Reshaping a nanobody against glutathione S-transferase TAU 25

The starting design is a 112-residue nanobody that lays all three of its CDR loops against a largely helical face of glutathione S-transferase TAU 25, from the mallow family. Nothing here was measured: every structure and every effect on binding is a computed prediction.

Target sequence: MEVWNHKSPLLPSDPYQRSQALFWGDYLDKKMYSCGKRIWVGKEDQEEAKEELMQILKTMEGELGDKLYFGGDSIGYVDVALVPFTSWFYTYETCGNFSIEADCPKLIAWAKRCKESESVSKALPDPLEIYGYLLQLKKRLGLN

Starting nanobody: EVQLVESGGGLVQAGGSLRLSCVASGINLRLFPMAWYRQPPGNERDWVATIFGLRIRYADSVKGRFTVSRDNAKNTLYLQMNSLEPEDTATYYCWDKVLEIWGQGTLVTVSS

Predicted complex (target, then binder):
């Protein structure tokens, strides 16, 4: 039995920083899923979805700035909110024929830093496993 | 074919506990963001909880009482519900957020 072990990254104690972390978590929750699906499905709205994804990721790269993590010197709330989506990046790039690293190199470096943590890397699926499942799923759903 | 099948609902007294299960076929649950929703009688579906990677989030109305977990070997998502209140009476659904697929639901009735 594999159960996600409780690891609750601390929200900042400072009220302003806490409010900012919660804002970014909500921003990701509201924006990431829709554009991702439209990219890997690959229909007529794919190009708009790619533009949306890149705008979201550029916004997040700006928020990261020169920090190692969104939580500063260590993984925090926003890092935990964003890093699961990085497992889907290979799928998005391959299905949409574009490069996230070309426009968001700091964010790609950040994702690699997060995955150096064993607790992060063990909690996230292999990007190639996701891509393989989605290819088979598209066939089963008649999406190509 | 992709299917999500919920079970474990029933009649329980206020203060009681139930554990709901959502068994998936045709997909591997650990790869996808998953959620629990509930639909009280005569109302719209309300979000209960989401699990994605390291992050589990709960609606304020269930924090501290409900716990989401996942058994990857059984491809099953769980909702442990404790300290149940009559307001928790609803049909409970699991939801795959990426595929936008609902299960059939399982009814929970909490009597006062």
């Amino acid at each position: 039995m594999e159960v996600w072990n409780h690891k609750s990254p601390l929200l900042p104690s400072d009220p302003y920083q806490r409010s900012q972390a919660l804002f970014w978590g909500d921003y990701l929750d509201k924006k990431m899923y829709s554009c991702g699906k439209r990219i890997w499905v690959g229909k007529e709205d794919q190009e708009e979805a790619k533009e949306e994804l890149m705008q979201i990721l550029k916004t997040m790269e700006g928020e990261l700035g020169d920090k190692l993590y969104f939580g500063g010197d260590s993984i925090g709330y926003v890092d935990v909110a964003l890093v699961p989506f990085t497992s889907w990046f290979y799928t998005y790039e391959t299905c949409g024929n574009f490069s996230i690293e070309a426009d968001c190199p700091k964010l790609i470096a950040w994702a690699k830093r997060c995955k150096e943590s064993e607790s992060v890397s063990k909690a996230l699926p292999d990007p190639l496993e996701i891509y393989g499942y989605l290819l088979q799923l598209k066939k089963r759903l008649g999406l190509n | 074919e992709v299917q999500l099948v919920e079970s474990g609902g029933g009649l329980v007294q206020a203060g009681g506990s139930l554990r709901l299960s959502c068994v998936a076929s045709g997909i591997n649950l650990r790869l996808f963001p998953m959620a629990w929703y509930r639909q009280p009688p005569g109302n719209e579906r309300d979000w209960v909880a989401t699990i994605f990677g390291l992050r589990i989030r709960y609606a304020d109305s269930v924090k501290g009482r409900f716990t989401v977990s996942r058994d990857n070997a059984k491809n099953t998502l769980y909702l442990q519900m404790n300290s149940l209140e009559p307001e928790d009476t609803a049909t409970y659904y699991c939801w795959d957020k990426v595929l936008e697929i609902w299960g059939q639901g399982t009814l929970v009735t909490v009597s006062s």

Numbering runs sequentially along each chain, without an antibody scheme. In CDR1, Leu31 lies against the target's Pro125, Glu129, Ile130 and Tyr133. In CDR2, Phe52 meets the target's Tyr33, Pro84 and Phe85, Leu54 sits among its Trp4, Val80, Val120 and Ala123, and Arg55 and Arg57 both pair with its Asp29. CDR3 reaches the target's Lys37, Trp40 and Leu137.

Each design makes substitutions in the nanobody and is compared with the reference, the best design up to that point.

How does Leu54Ile fare against the starting design?

Result: It is predicted to fare better and becomes the reference. Isoleucine keeps leucine's hydrophobic neighbours and adds the target's Val83. The two side chains are the same size, so branching nearer the backbone probably suits the pocket's shape.

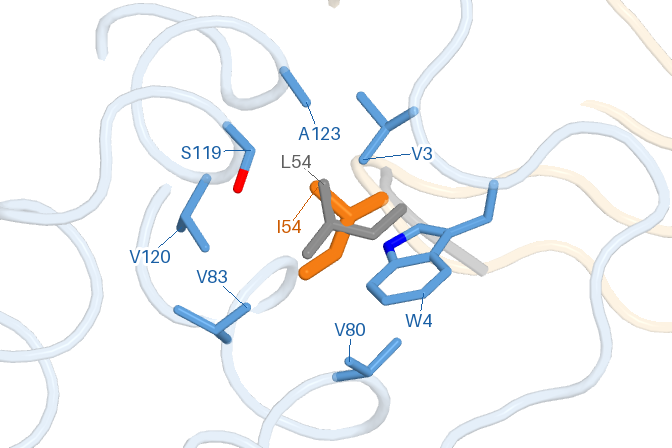
Leu54Ile, with the old side chain gray, the new one orange and target residues, including Trp4, Val80 and Val83, blue. Here and below, any dashes link polar atoms that lie close in one sampled model; the description keeps to bonds found in a majority of the models.

True or false: Phe32Tyr/Ile54Leu/Ile56Phe binds less tightly than the reference?

Result: True, predicted binding is far weaker. Tyr32 adds the target's Tyr133 and Phe56 keeps the same partners, but Leu54 gives up the target's Val83. Undoing the earlier gain probably contributes, though the contacts don't explain so large a drop.

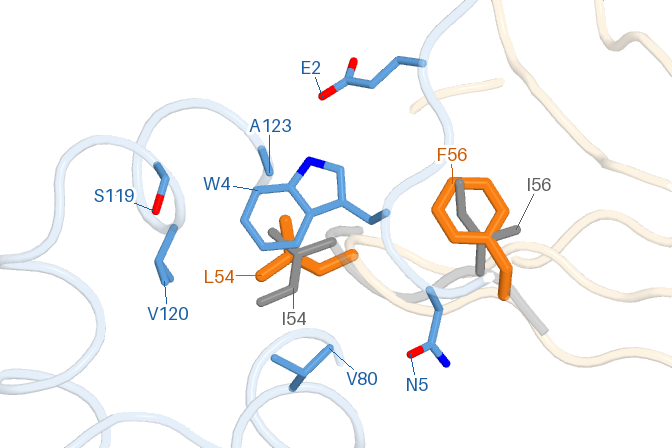
Ile54Leu and Ile56Phe beside the target's Trp4, Asn5 and Val80.

Does Arg30Asp/Phe52Leu/Gly53Arg damage binding?

Result: It does; predicted binding suffers. Asp30 loses the salt bridge to the target's Glu129. Leu52 keeps the target's Pro84 but leaves the aromatic Tyr33, Phe85 and Trp88. Arg53 reaches the target's Ala123 and Pro125, apparently too little compensation.

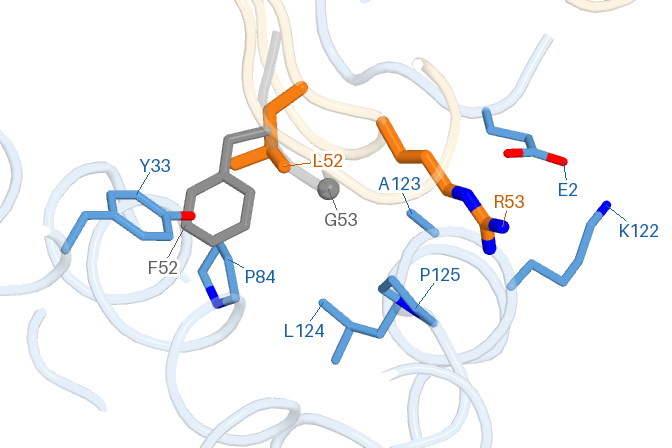
Phe52Leu and Gly53Arg near the target's Tyr33, Pro84, Ala123 and Pro125.

How does Glu100Asp compare with the reference?

Result: It is predicted to fare about equally, so the reference stays. The shorter acid in CDR3 only grazes the target's Lys37, where glutamate made a salt bridge. That bridge seems to be worth little.

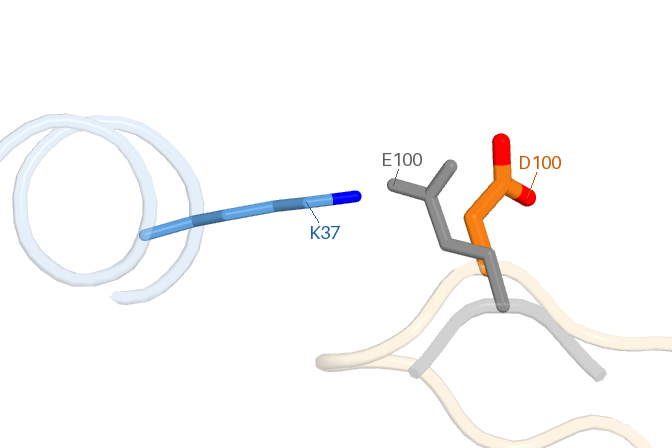
Glu100Asp beside the target's Lys37.

True or false: Ile54Val/Leu99His/Glu100Lys loosens binding?

Result: True, it is predicted to bind less tightly. The smaller Val54 gains a backbone hydrogen bond with the target's Trp4 but loses Val83. His99 adds a hydrogen bond to the target's Tyr133, while Lys100 puts a positive charge near its Lys37. Poorer pocket filling and repulsion are both plausible costs.

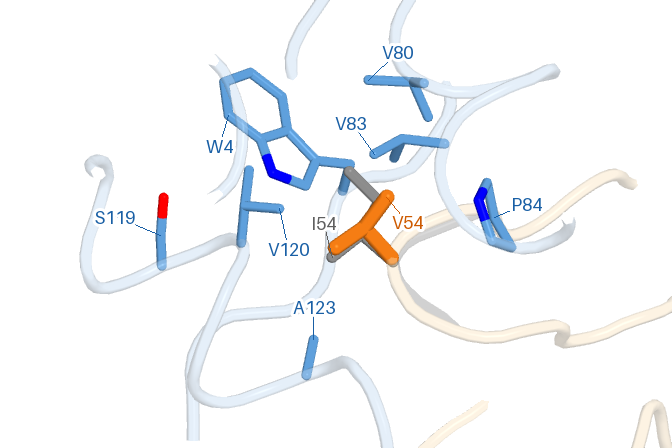
Ile54Val among the target's Trp4, Val80, Val83 and Val120.

Is binding harmed by Arg55Leu/Tyr58Asp/Val98Leu?

Result: It is; predicted binding suffers badly. Leu55 can make neither arginine's salt bridge to the target's Asp29 nor its hydrogen bond to Tyr77. It settles against the target's Trp4 and Ala123, while the binder's Ile54 loses Trp4 and Val120, suggesting that the two compete for space. Asp58 gains a salt bridge to the target's Lys7, and Leu98 keeps valine's partners.

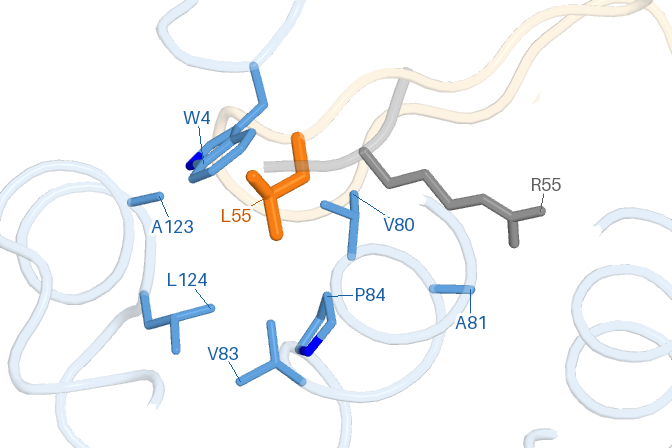
Arg55Leu near the target's Trp4, Val80, Pro84 and Ala123.

How does Leu31Tyr/Phe52Leu/Arg57Val fare?

Result: It is predicted to fare worse. Tyr31 keeps leucine's contacts except the target's Glu129. Leu52 trades the target's aromatic cluster for Asp29, a poor partner for a hydrocarbon, and Val57 drops the salt bridge to that same acid. These CDR2 losses are plausible causes.

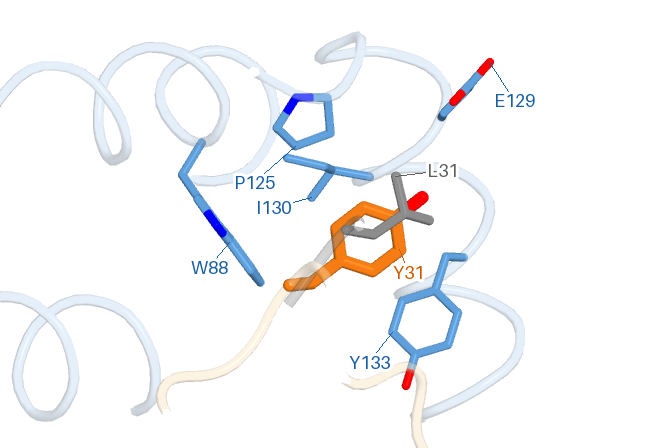
Leu31Tyr beside the target's Pro125, Glu129, Ile130 and Tyr133.

True or false: Ile54Trp binds less tightly than the reference?

Result: True, and by a large predicted margin. Tryptophan keeps all of isoleucine's partners, adds the target's Pro84 and Leu124, and makes a backbone hydrogen bond with its Trp4. The contacts alone don't explain the loss, but the bulky ring may be too large to fit without strain.

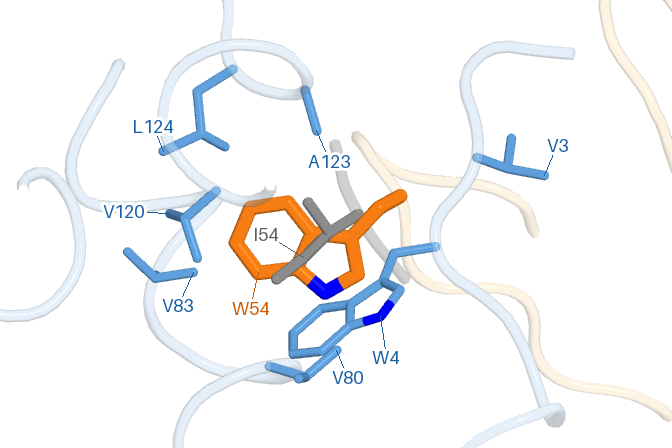
Ile54Trp among the target's Trp4, Val80, Val83 and Leu124.

Does Glu100Leu damage binding?

Result: It doesn't; predicted binding is stable, and the reference is unchanged. Leucine removes the charge altogether and only brushes the target's Lys37. Together with the aspartate design, this suggests the salt bridge is dispensable, perhaps because water competes for both charges.

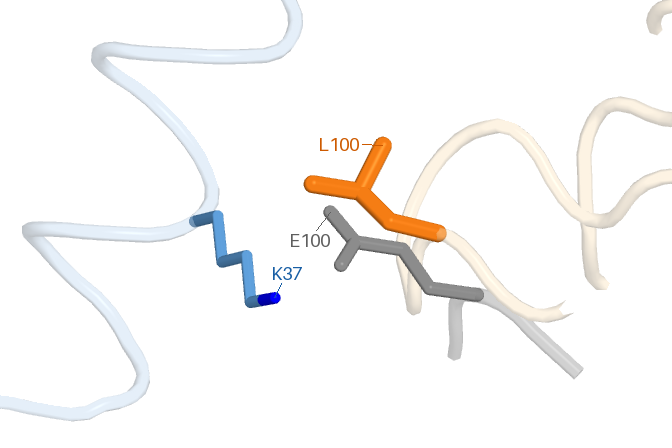
Glu100Leu next to the target's Lys37.

How does Leu31Phe/Phe32His/Arg55Tyr compare with the reference?

Result: It is predicted to fare better, and all three substitutions carry forward. Phe31 covers leucine's patch with an aromatic ring. His32 leaves the target's Trp88 to hydrogen-bond with Tyr133. Tyr55 gives up the salt bridge to the target's Asp29, but keeps the hydrogen bond to Tyr77 and lies against Tyr77, Val80 and Ala81. A ring with a polar tip seems to suit that spot, though the credit cannot be divided.

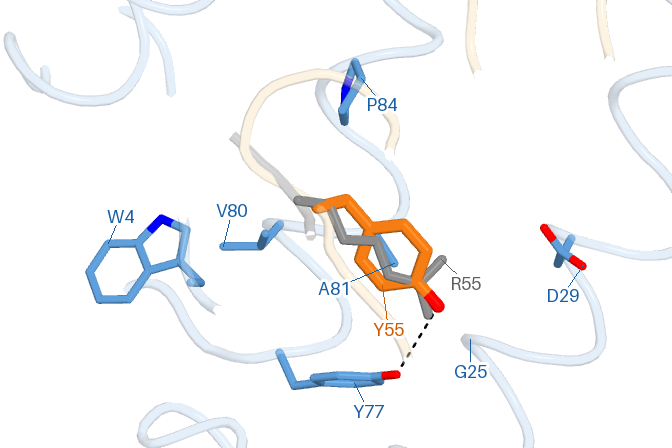
Arg55Tyr near the target's Asp29, Tyr77, Val80 and Ala81.

True or false: Pro33Arg/Thr50Val/Tyr58Gln weakens binding?

Result: True, predicted binding is much weaker. Arg33 keeps the target's Tyr33 and gains a salt bridge to Asp29, but the binder's Arg57 loses the bridge it had formed with the target's Asp26. Neither Val50 nor Gln58 holds a lasting contact. Losing proline's rigidity may also unsettle CDR1.

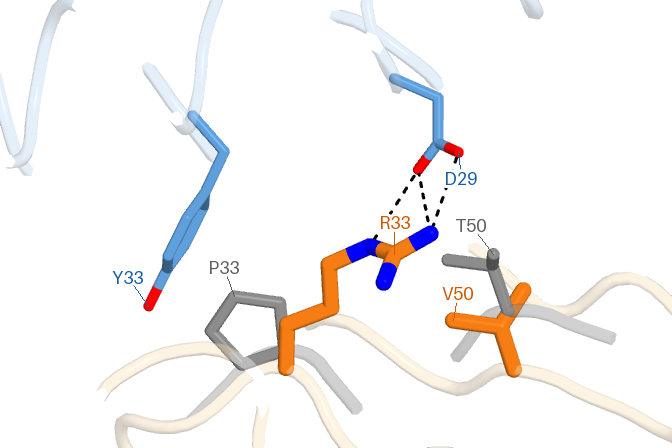
Pro33Arg and Thr50Val by the target's Asp29 and Tyr33.

Does Phe52Met hurt binding?

Result: It doesn't; predicted binding holds about level, and phenylalanine stays. Methionine loses the target's Phe85 but keeps Tyr33 and Pro84, while the binder's Thr50 gains a hydrogen bond to the target's Asp29. A long, flexible hydrophobe can apparently stand in for the ring.

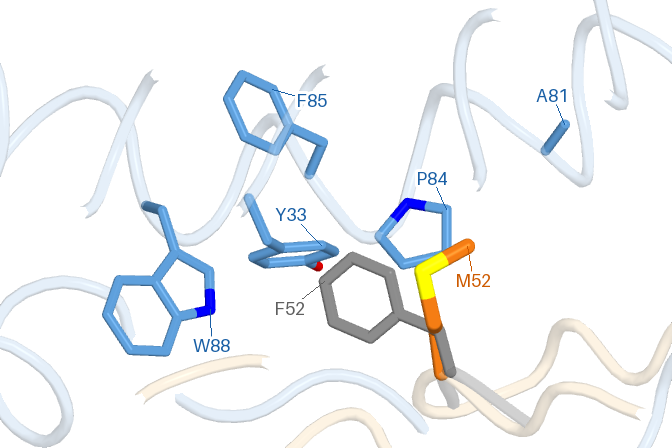
Phe52Met against the target's Tyr33, Pro84 and Phe85.

How does Gly26Ser fare?

Result: It is predicted to fare about equally and is not carried forward. Glycine's backbone hydrogen bond to the target's Arg140 gives way to a glancing contact. That bond comes and goes between designs, so this edge of CDR1 probably contributes little.

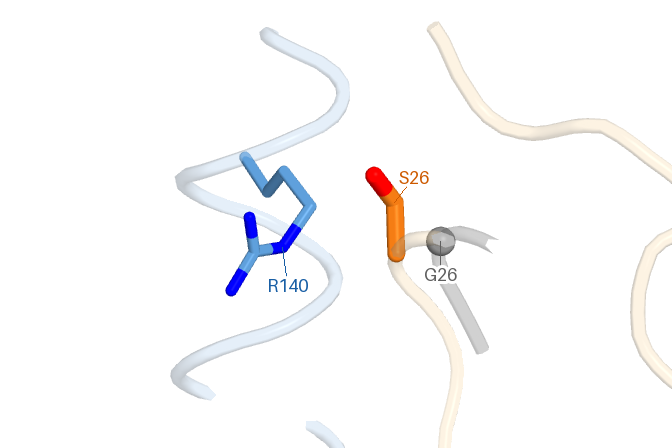
Gly26Ser near the target's Arg140.

True or false: Arg30Ile/Ile54Met/Leu99Asp binds less tightly than the reference?

Result: True, it is predicted to bind less tightly. The nanobody shifts position. Ile30 swaps the salt bridge with the target's Glu129 for hydrophobic contacts, and Met54 touches more of its pocket. Asp99 bonds with the target's Tyr133 and Arg140 but abandons Trp40, Leu137 and Leu141, a greasy patch that probably suits leucine better.

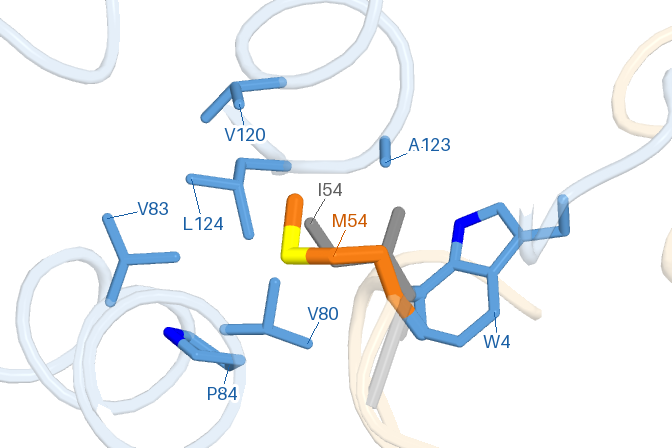
Ile54Met among the target's Trp4, Val80, Val83 and Leu124.

Does Tyr55Ile/Arg57Ile/Leu99Asp damage binding?

Result: It does; predicted binding falls sharply. The nanobody again shifts. Ile55 loses the hydrogen bond to the target's Tyr77 and moves to Ala123 and Leu124, while Ile57 leaves the target's Asp26 for tyrosine's old place. Asp99 loses leucine's hydrophobic contacts. Without its polar side chains, CDR2 may slip out of register.

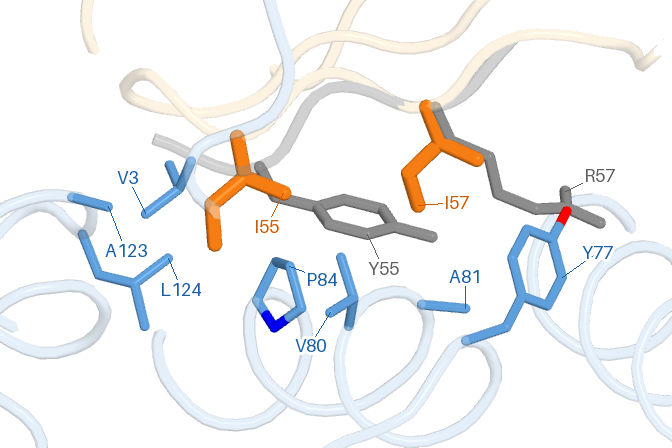
Tyr55Ile and Arg57Ile near the target's Tyr77, Val80 and Ala123, with the old binder laid onto the new pose.

How does Asn28Thr/Gly53Leu/Arg57Lys compare with the reference?

Result: It is predicted to fare better and becomes the reference. Thr28 preserves asparagine's contacts with the target's Tyr133. Leu53 reaches the target's Pro84, Trp88 and Pro125, where glycine had no lasting contact. Lys57 loses the salt bridge to the target's Asp26, and the binder's Arg30 loses its bridge to Glu129. Leucine's new hydrophobic contact is the likeliest benefit, although it is not tested alone.

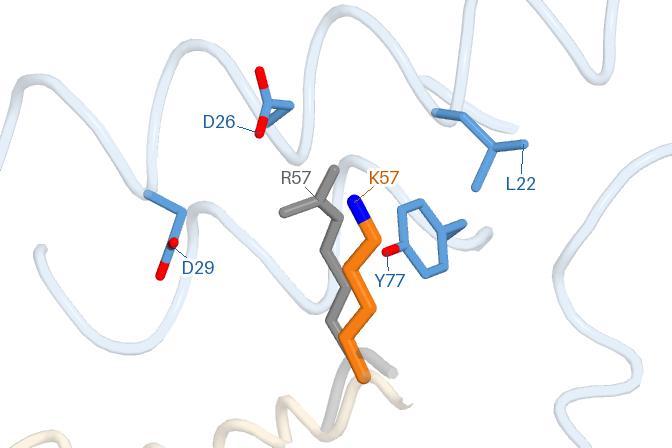
Arg57Lys near the target's Asp26, Asp29 and Tyr77.

True or false: Phe52Leu/Ile54Thr/Lys57Arg loosens binding?

Result: True, predicted binding is weaker. Arg57 forms salt bridges with the target's Asp26 and Asp29. However, Leu52 loses the target's Tyr33, and the smaller, polar Thr54 exchanges Trp4 and Val80 for Ala123. The charge pairs apparently cannot repay the lost hydrophobic contact.

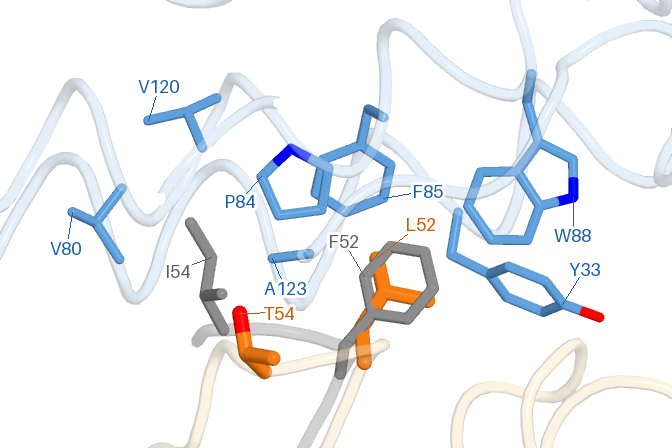
Ile54Thr and Phe52Leu near the target's Tyr33, Val80, Pro84 and Ala123.

The best design overall is Asn28Thr/Leu31Phe/Phe32His/Gly53Leu/Leu54Ile/Arg55Tyr/Arg57Lys. It is predicted to bind far better than the start, with a confidently modelled interface.

Final nanobody: EVQLVESGGGLVQAGGSLRLSCVASGITLRFHPMAWYRQPPGNERDWVATIFLIYIKYADSVKGRFTVSRDNAKNTLYLQMNSLEPEDTATYYCWDKVLEIWGQGTLVTVSS

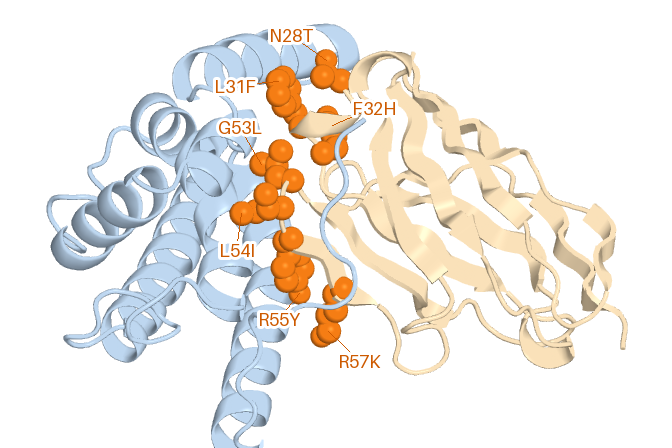
The whole final complex, with the target pale blue, the binder pale orange and side chains that differ from the start as orange spheres.

For this target, the predictions favor a well-fitted hydrophobic CDR2. The clearest preference is at binder position 54, where isoleucine beats leucine and tryptophan does far worse beside the target's Trp4 and Val80. Position 52 takes phenylalanine or methionine against the target's Tyr33 and Pro84. Evidence from combined substitutions supports leucine at 53, and at 55 a side chain such as tyrosine that can hydrogen-bond to the target's Tyr77.

In CDR1, the favored design gathers Thr28, Phe31 and His32 around the target's Tyr133 and keeps Pro33 against its Tyr33. In CDR3, it keeps the hydrophobic Val98 and Leu99. Position 26 tolerates serine, and position 100 does not need its salt bridge.

The predictions argue against excess bulk at 54. Leucine at 52, purely aliphatic residues at 55 or 57, and polar residues at 99 also look unpromising, though each appears only alongside other changes. Extra contacts or salt bridges alone are no assurance of better predicted binding; shape and hydrophobic fit appear to be the better guide.